The target, small ribosomal subunit protein bS6, has the sequence: MSFYESVFIVRQDVSLNDIDKIVDDFSKIIKDNNGAIVKKEYWGLRALAYKIGNHKKGHYYLLGLDTTPAVKQELERKMKLNENIIRFLTQKVDSISNEPSPILKNQSTENTPVIDVTAN

The starting design, a 92-residue minibinder, has the sequence: NREADLERFLTYQAYFYVALSLEAVENPGGSLYYPRYGLRVESAVEDGRRVLRATFPDGRTMTIPADASDEEREAFALRAAEEAVRVLRAAQ

Predicted complex (target, then binder):
Amino acid sequence: MSFYESVFIVRQDVSLNDIDKIVDDFSKIIKDNNGAIVKKEYWGLRALAYKIGNHKKGHYYLLGLDTTPAVKQELERKMKLNENIIRFLTQKVDSISNEPSPILKNQSTENTPVIDVTAN
Amino acid sequence: NREADLERFLTYQAYFYVALSLEAVENPGGSLYYPRYGLRVESAVEDGRRVLRATFPDGRTMTIPADASDEEREAFALRAAEEAVRVLRAAQ
């Protein structure tokens, strides 16, 4: 069992309710294989690097996972096949903090240290 | 650990910028610039071969063959993102 952070981007035109269903489906893959979702954070609708189709933004989401490498690979396979997932990155980490991620901790949830690299 | 968390999340954002740019510039001559990181990502032809190039604010570059595997391109995007964050923070 290892900890992973999986960040993915959902197409702008997917409703928040449908995003919740997507997250539930991904969570089920982990839970059905004796893993746990240890963190679940919606990072909001944010600008993309460029337009994808007619969309200038995407929904950013973080899942903190406690699972095996094999189950992580299965989750990534499902993300790749889902037409609503623009992109994802999953990284092994040593631990997952219970506190809200730094991207959410400023005075506005839409303005995060990720955008301002000079912040300390 | 707050500084390490911040650096990791900045790297995730830069990764998505590079990875999406690599998809967008697959055709020769494509170039995208991200002022926030001083980062340019482009496709070029060198000696008859297509390459993908990341250029950092200090002028240094990283390149990979355009026909690299999906896994190699993904690793390149992550390494370029890490370098972009490192260079930007060093300039502060």

The binder lays its first helix across the target's β-sheet. Target V7, I9, W43, Y60 and L89 offer a largely hydrophobic surface, flanked by the charges of target E5 and R87. Target loops carrying P102 and Y50 meet opposite ends of the helix.

All structures and binding effects here are predicted from modelled interfaces, not measured. Each candidate is made from, and compared with, the best design so far, called the working design.

## Candidate 1: Y17R

Y17R, in the binder's first helix, raises computed binding. The tyrosine rests against target A49, whereas arginine reaches target N111 and hydrogen-bonds to its backbone. Binder Q13 also gains contact with target I103. A long hydrogen-bond donor appears to suit this position, and the mutation is kept.

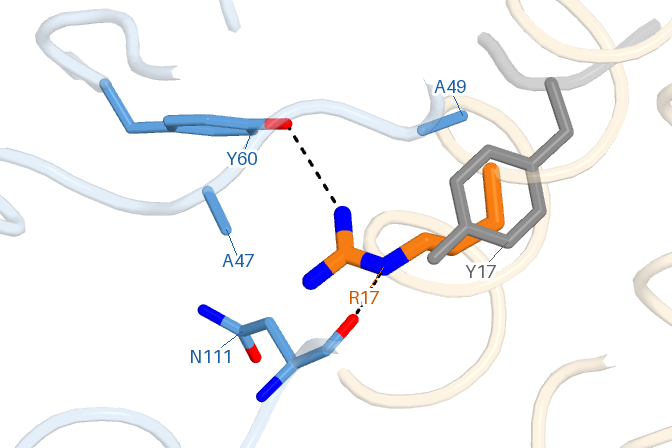
Y17R, with the old side chain in gray, the new one in orange, and target A47, A49, Y60 and N111 in blue. These views use one predicted model apiece and draw its polar contacts as dashes; some don't hold up in repeat predictions, and the text doesn't count them.

## Candidate 2: R17N

With R17N at the same position, predicted binding is reduced. The bond to target N111 disappears, and asparagine only grazes target A47, A49 and Y60. Its amide can donate hydrogen bonds but probably lacks the reach. R17 stays.

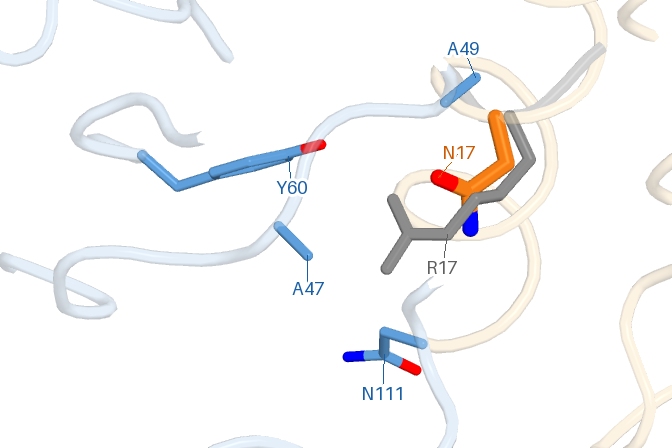
R17N beside target A47, A49, Y60 and N111.

## Candidate 3: Y15V

Y15V sends computed binding sharply down. The tyrosine, on the first helix, lies against target R87 and L89, while the variant cannot be placed reliably on the target. Valine is shorter and, being β-branched, less suited to a helix, and either property could contribute. Y15 is retained.

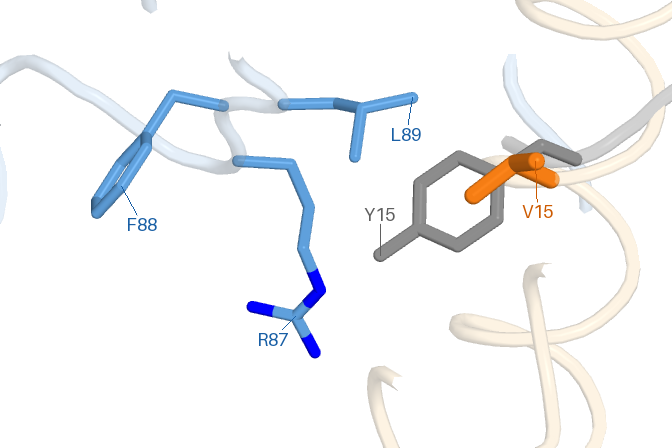
Y15V near target R87, F88 and L89.

## Candidate 4: R40E

R40E reverses a charge on the binder's second strand, and predicted binding falls. Neither side chain makes lasting contact with the target, yet the binder shifts: its L32 meets target K51, while its Y15 and L20 lose packing against target R87 and I52, respectively. The effect seems indirect, and the mutation is dropped.

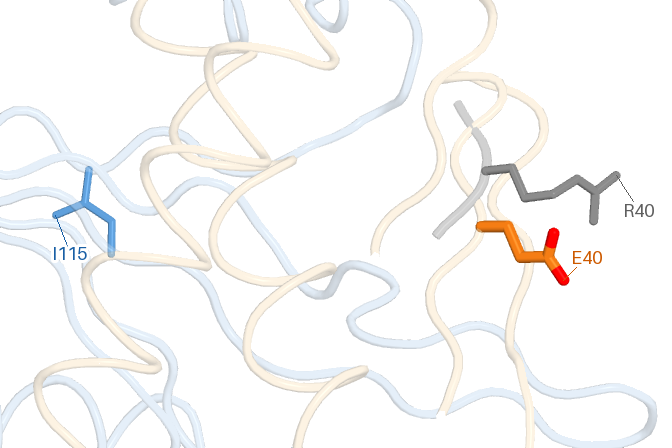
R40E shown with target I115.

## Candidate 5: Y15L, L32E and D58N

Together, Y15L, L32E and D58N greatly reduce predicted binding. In the working design, Y15 contacts target R87 and L89, L32 on the first strand contacts target Y50, and loop residue D58 has no stable partner. The variant yields no dependable model and is discarded. This fits a preference for tyrosine at position 15, although the three effects cannot be separated.

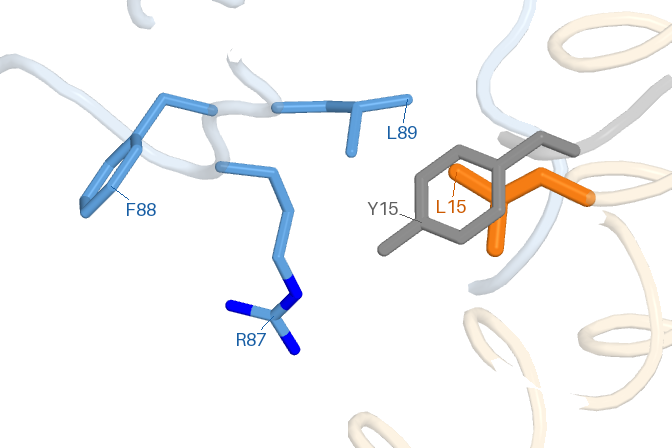
Y15L beside target R87, F88 and L89.

## Candidate 6: F16P

F16P causes a steep drop in computed binding. Phenylalanine occupies the middle of the site, against target V7, I9, Y60, R87 and F88, and with proline the binder's placement becomes uncertain. Proline removes the aromatic surface and lacks the backbone NH that a helix uses for hydrogen bonding, so packing and helix shape probably both suffer. F16 remains.

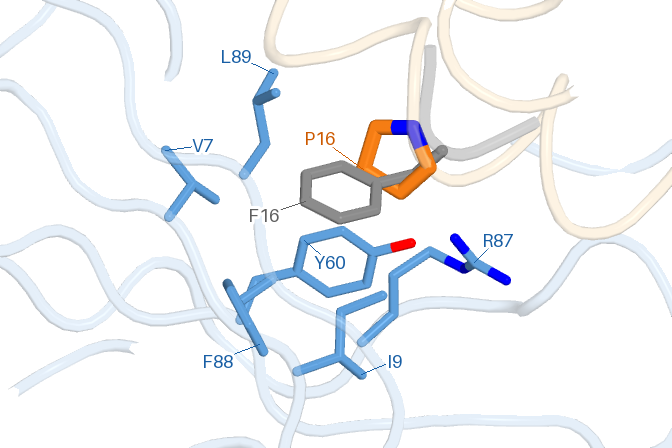
F16P laid onto the earlier design's pose, with target V7, I9, Y60, R87, F88 and L89.

## Candidate 7: R36L

R36L leaves predicted binding essentially unchanged. Neither arginine nor leucine engages the target consistently from this binder loop, which may explain why losing the charge matters little. The working design keeps R36.

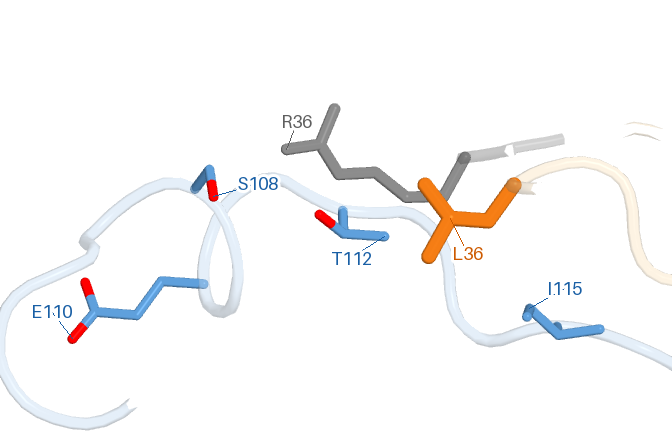
R36L with target S108, E110, T112 and I115.

## Candidate 8: F9H

With F9H, in the first helix, computed binding goes up substantially. Phenylalanine presses against target E5, W43, S101 and P102. Histidine preserves the packing with W43 and S101 and adds hydrogen bonds to E5 and S101. Nearby, binder D5 and L6 settle against target P102, and binder L10 against target I103.

The likely lesson is that this pocket is partly polar: histidine still offers a flat ring, but also satisfies groups that phenylalanine merely covers. H9 joins the working design.

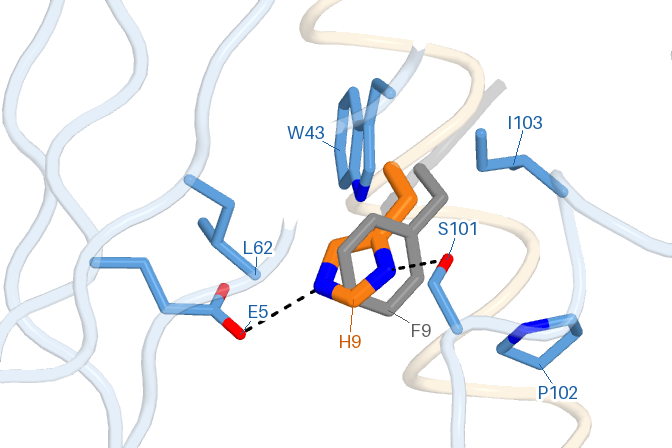
F9H among target E5, W43, S101, P102 and I103.

## Candidate 9: F16W, R17E and L32Y

Combining F16W, R17E and L32Y lowers predicted binding severely. Tryptophan retains target I9, Y60 and R87 but loses V7 and F88, perhaps because it is too bulky to sit as phenylalanine does. Binder R17 and L32 only brush the target in the working design, whereas E17 contacts target A49 and bonds to N111, and Y32 meets target I115.

Elsewhere, binder H9 and Y15 lose hydrogen bonds to target S101 and R87, respectively. New peripheral contacts apparently fail to offset a disturbed core, and none of the mutations is kept.

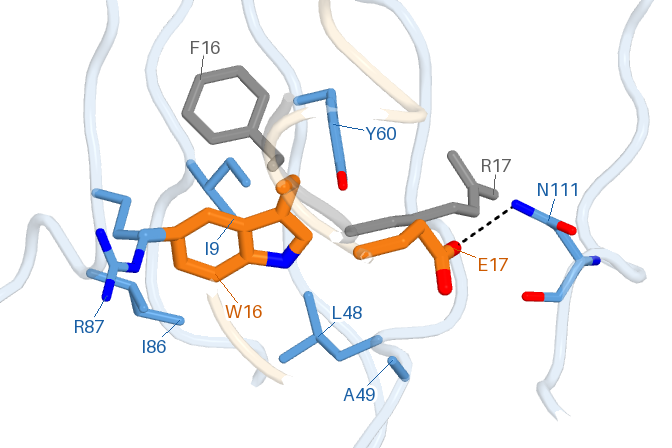
F16W and R17E with target I9, A49, Y60, R87 and N111.

## Candidate 10: R17G, E23W and S31W

R17G, E23W and S31W together bring computed binding down. Glycine, like the arginine it replaces, makes only marginal contact, and it may loosen the helix. Binder W23 gives up the salt bridge to target R87, which also loses its hydrogen bond from binder Y15. On the first strand, W31 reaches target T118, where serine had no regular contact. The losses around R87 are a plausible but unisolated cause, and the set is rejected.

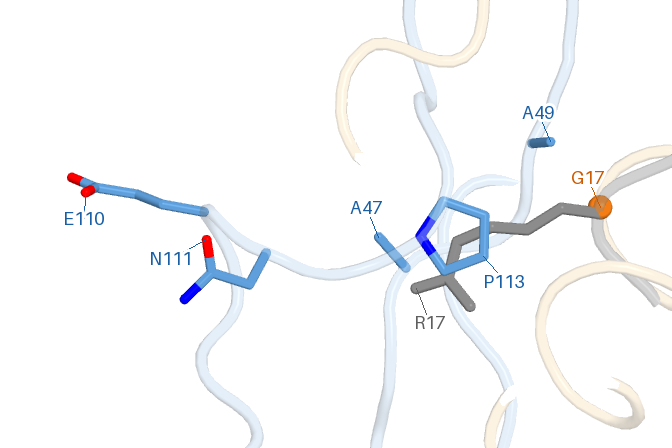
R17G near target A47, A49, E110, N111 and P113.

## Candidate 11: V45Y

After V45Y, on the binder's second strand, predicted binding is reduced. Neither residue holds a contact with the target. Binder H9 loses its hydrogen bond to target S101, but the contacts do not explain how the mutation would cause this. V45 stays.

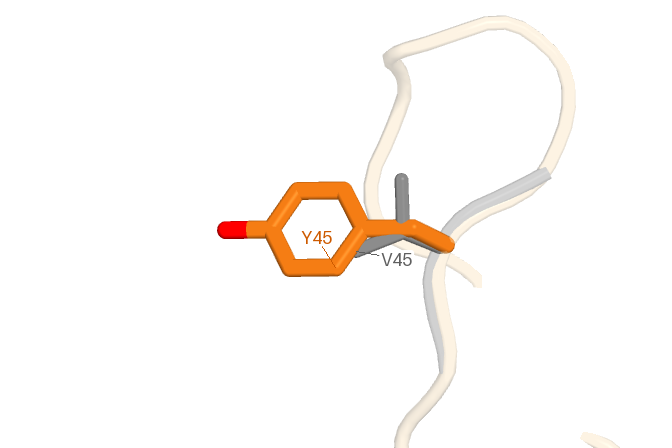
V45Y with the old binder laid onto the new pose and no target residue close enough to draw.

## Candidate 12: F16M

F16M holds computed binding about level. Methionine touches the same target residues as phenylalanine: V7, I9, Y60, R87 and F88. Set beside the proline and tryptophan candidates, this suggests that hydrophobic fit matters more here than aromaticity. With no clear gain, the working design retains F16.

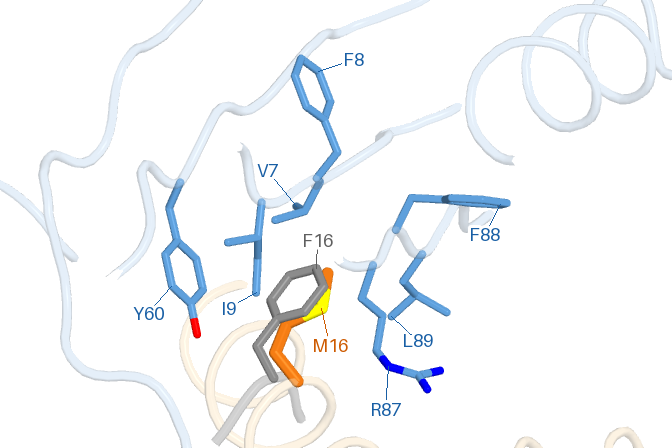
F16M against target V7, I9, Y60, R87 and F88.

## Candidate 13: Y34N

Y34N, on the binder's first strand, improves predicted binding. Tyrosine scarcely reaches target A49, while asparagine lies against V114 in the target's C-terminal tail. The binder shifts, bringing its Y12 against target W43, its L20 against target Y50, and its R17 into a hydrogen bond with the backbone of target T112. Removing a bulky, little-used ring may let the whole interface seat better. N34 is carried forward.

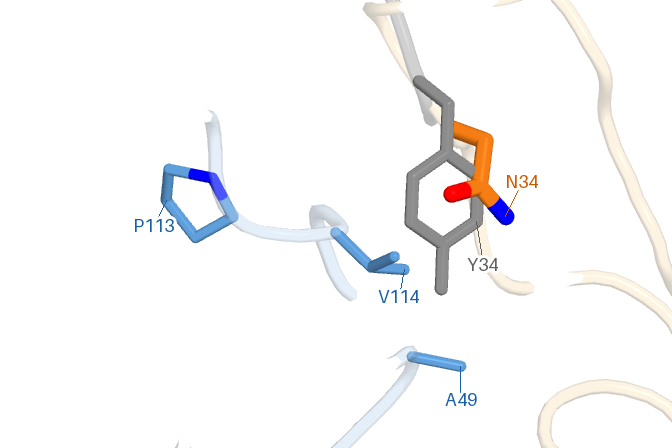
Y34N with target A49, P113 and V114.

## Candidate 14: Y12E

Y12E cuts computed binding drastically. From the first helix, tyrosine hydrogen-bonds to target E5 and spreads over target V7, W43, L89 and Q91. No trustworthy arrangement emerges for glutamate, which would strip away that ring and presumably put a negative charge beside E5. Y12 is retained.

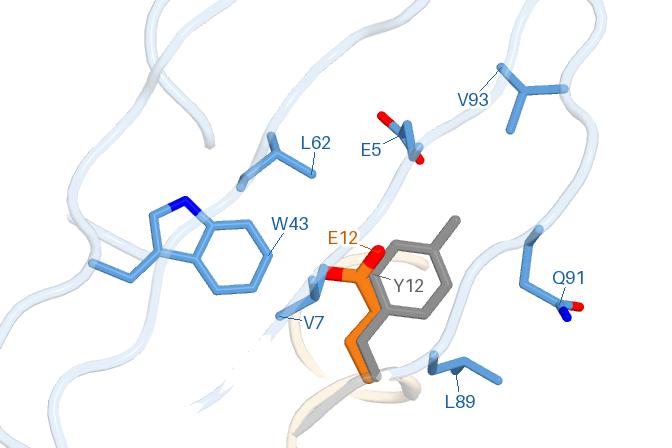
Y12E laid onto the earlier design's pose, with target E5, V7, W43, L89 and Q91.

## Candidate 15: L20F

With L20F, predicted binding is much the same. Leucine, late in the first helix, contacts target L48, Y50 and R87. Phenylalanine keeps L48 and R87 but exchanges Y50 for target I9, A49 and I86. The site seems to accommodate either hydrophobic side chain, and a wider footprint brings no evident benefit. L20 stays.

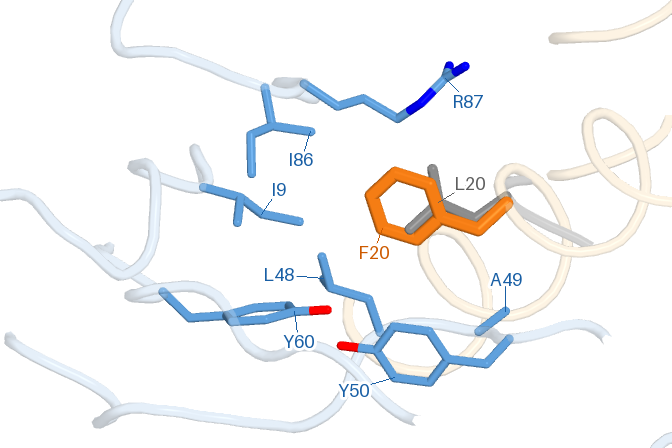
L20F among target I9, L48, A49, Y50, I86 and R87.

## Candidate 16: H9R

H9R produces a large fall in computed binding. Like histidine, arginine contacts target W43 and hydrogen-bonds to target S101, and it even forms a salt bridge with target E5. However, its charge lands near target K39, while binder D5 and Y12 lose contact with target P102 and W43, respectively. Repulsion and extra length probably outweigh the salt bridge, and H9 remains.

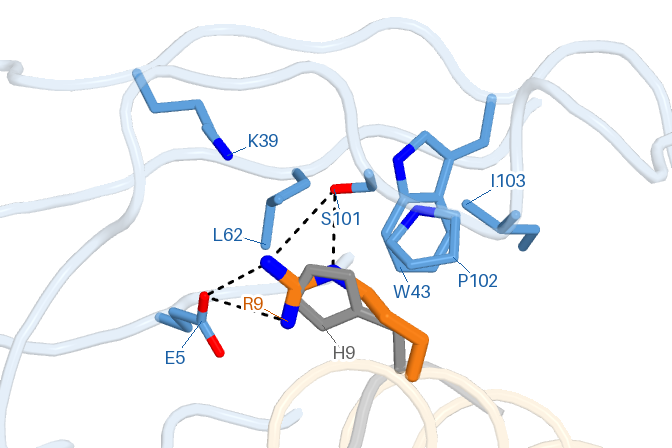
H9R near target E5, K39, W43, S101 and P102.

## Candidate 17: P35A

P35A makes no appreciable difference to predicted binding. The binder's loop proline touches target T112 and I115, whereas alanine has no consistent partner. Binder R17 moves its hydrogen bond from the backbone of target T112 to that of A47, and binder E23 loses its bond to target Y50. This edge of the interface appears able to rearrange at little cost. P35 is kept.

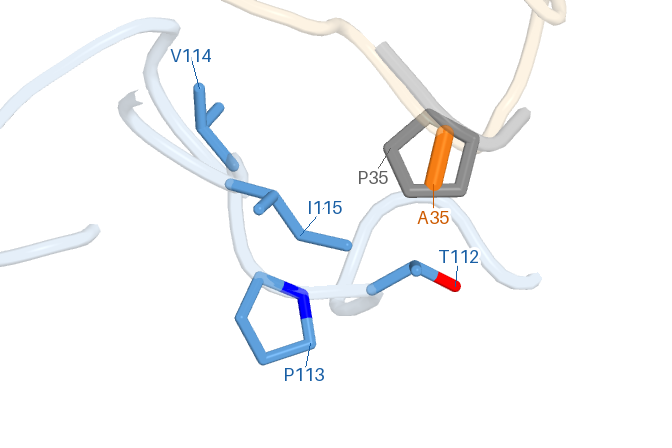
P35A beside target T112, P113, V114 and I115.

## Candidate 18: D5A, F16M and Y33F

When D5A, F16M and Y33F are combined, computed binding drops sharply. In the working design, D5 touches target P102, F16 fills the central patch, and Y33 pairs backbone to backbone with target I115. The variant has no reliable placement and is set aside. F16M alone was tolerated in an earlier working design, which points toward D5A, Y33F or the combination, but the contacts do not settle the cause.

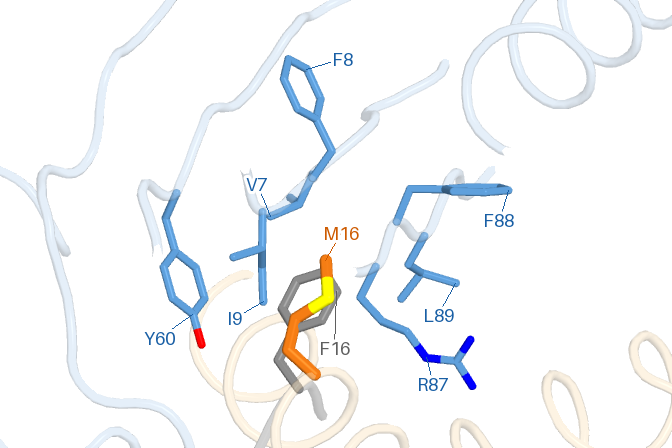
F16M with target V7, I9, Y60, R87, F88 and L89.

## Candidate 19: Q13L, R36H and E74R

With Q13L, R36H and E74R, predicted binding is improved. Binder Q13 only skims the target, whereas leucine nestles against target W43, R46, Y60 and I103. Binder R17 also gains a hydrogen bond to the backbone of target A47. The other mutations remove salt bridges, from binder loop residue 36 to target E110 and from residue 74 on the second helix to target R87. Hydrophobic packing by L13 is a reasonable explanation, but no candidate tests it alone. All three are adopted.

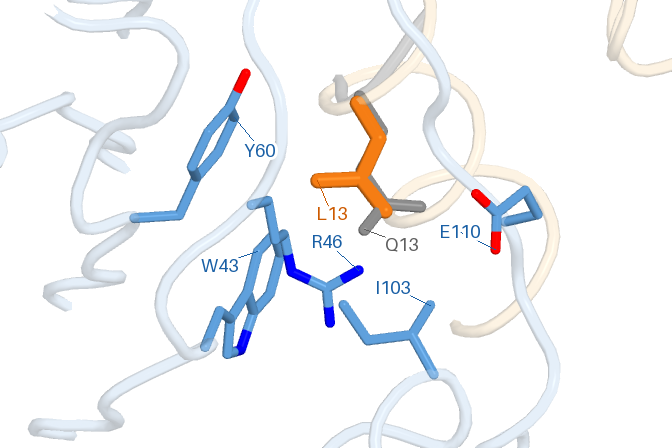
Q13L among target W43, R46, Y60, I103 and E110.

## The resulting design

Candidate 19 is the best design overall, with computed binding far above the start. It carries F9H, Q13L, Y17R, Y34N, R36H and E74R.

Its sequence is: NREADLERHLTYLAYFRVALSLEAVENPGGSLYNPHYGLRVESAVEDGRRVLRATFPDGRTMTIPADASDEERRAFALRAAEEAVRVLRAAQ

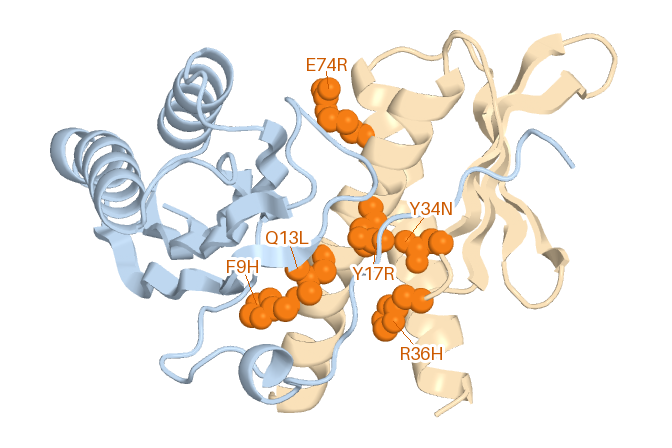
The whole complex, with the target in pale blue, the binder in pale orange, and side chains that differ from the start as orange spheres.

## What the target wants

The predictions favor a helix with a well-fitted hydrophobic face. Binder Y12 covers the sheet while bonding to target E5, binder Y15 rests on target L89, and position 16 needs phenylalanine or perhaps methionine over target V7, I9 and Y60. Position 20 accepts leucine or phenylalanine, and leucine at 13 appears to suit target W43 and I103.

Around that face, they favor polar groups of suitable reach: a compact histidine at 9 for target E5 and S101, a long arginine at 17 for the target's backbone, and probably glutamate at 23 for target R87. Binder residues 31 to 34 run along the target's tail, with asparagine preferred to tyrosine at 34.

The predictions argue against valine at 15, proline at 16, a negative charge at 12 and arginine at 9. They also discourage R40E and V45Y, so even positions outside the interface cannot be assumed free to vary.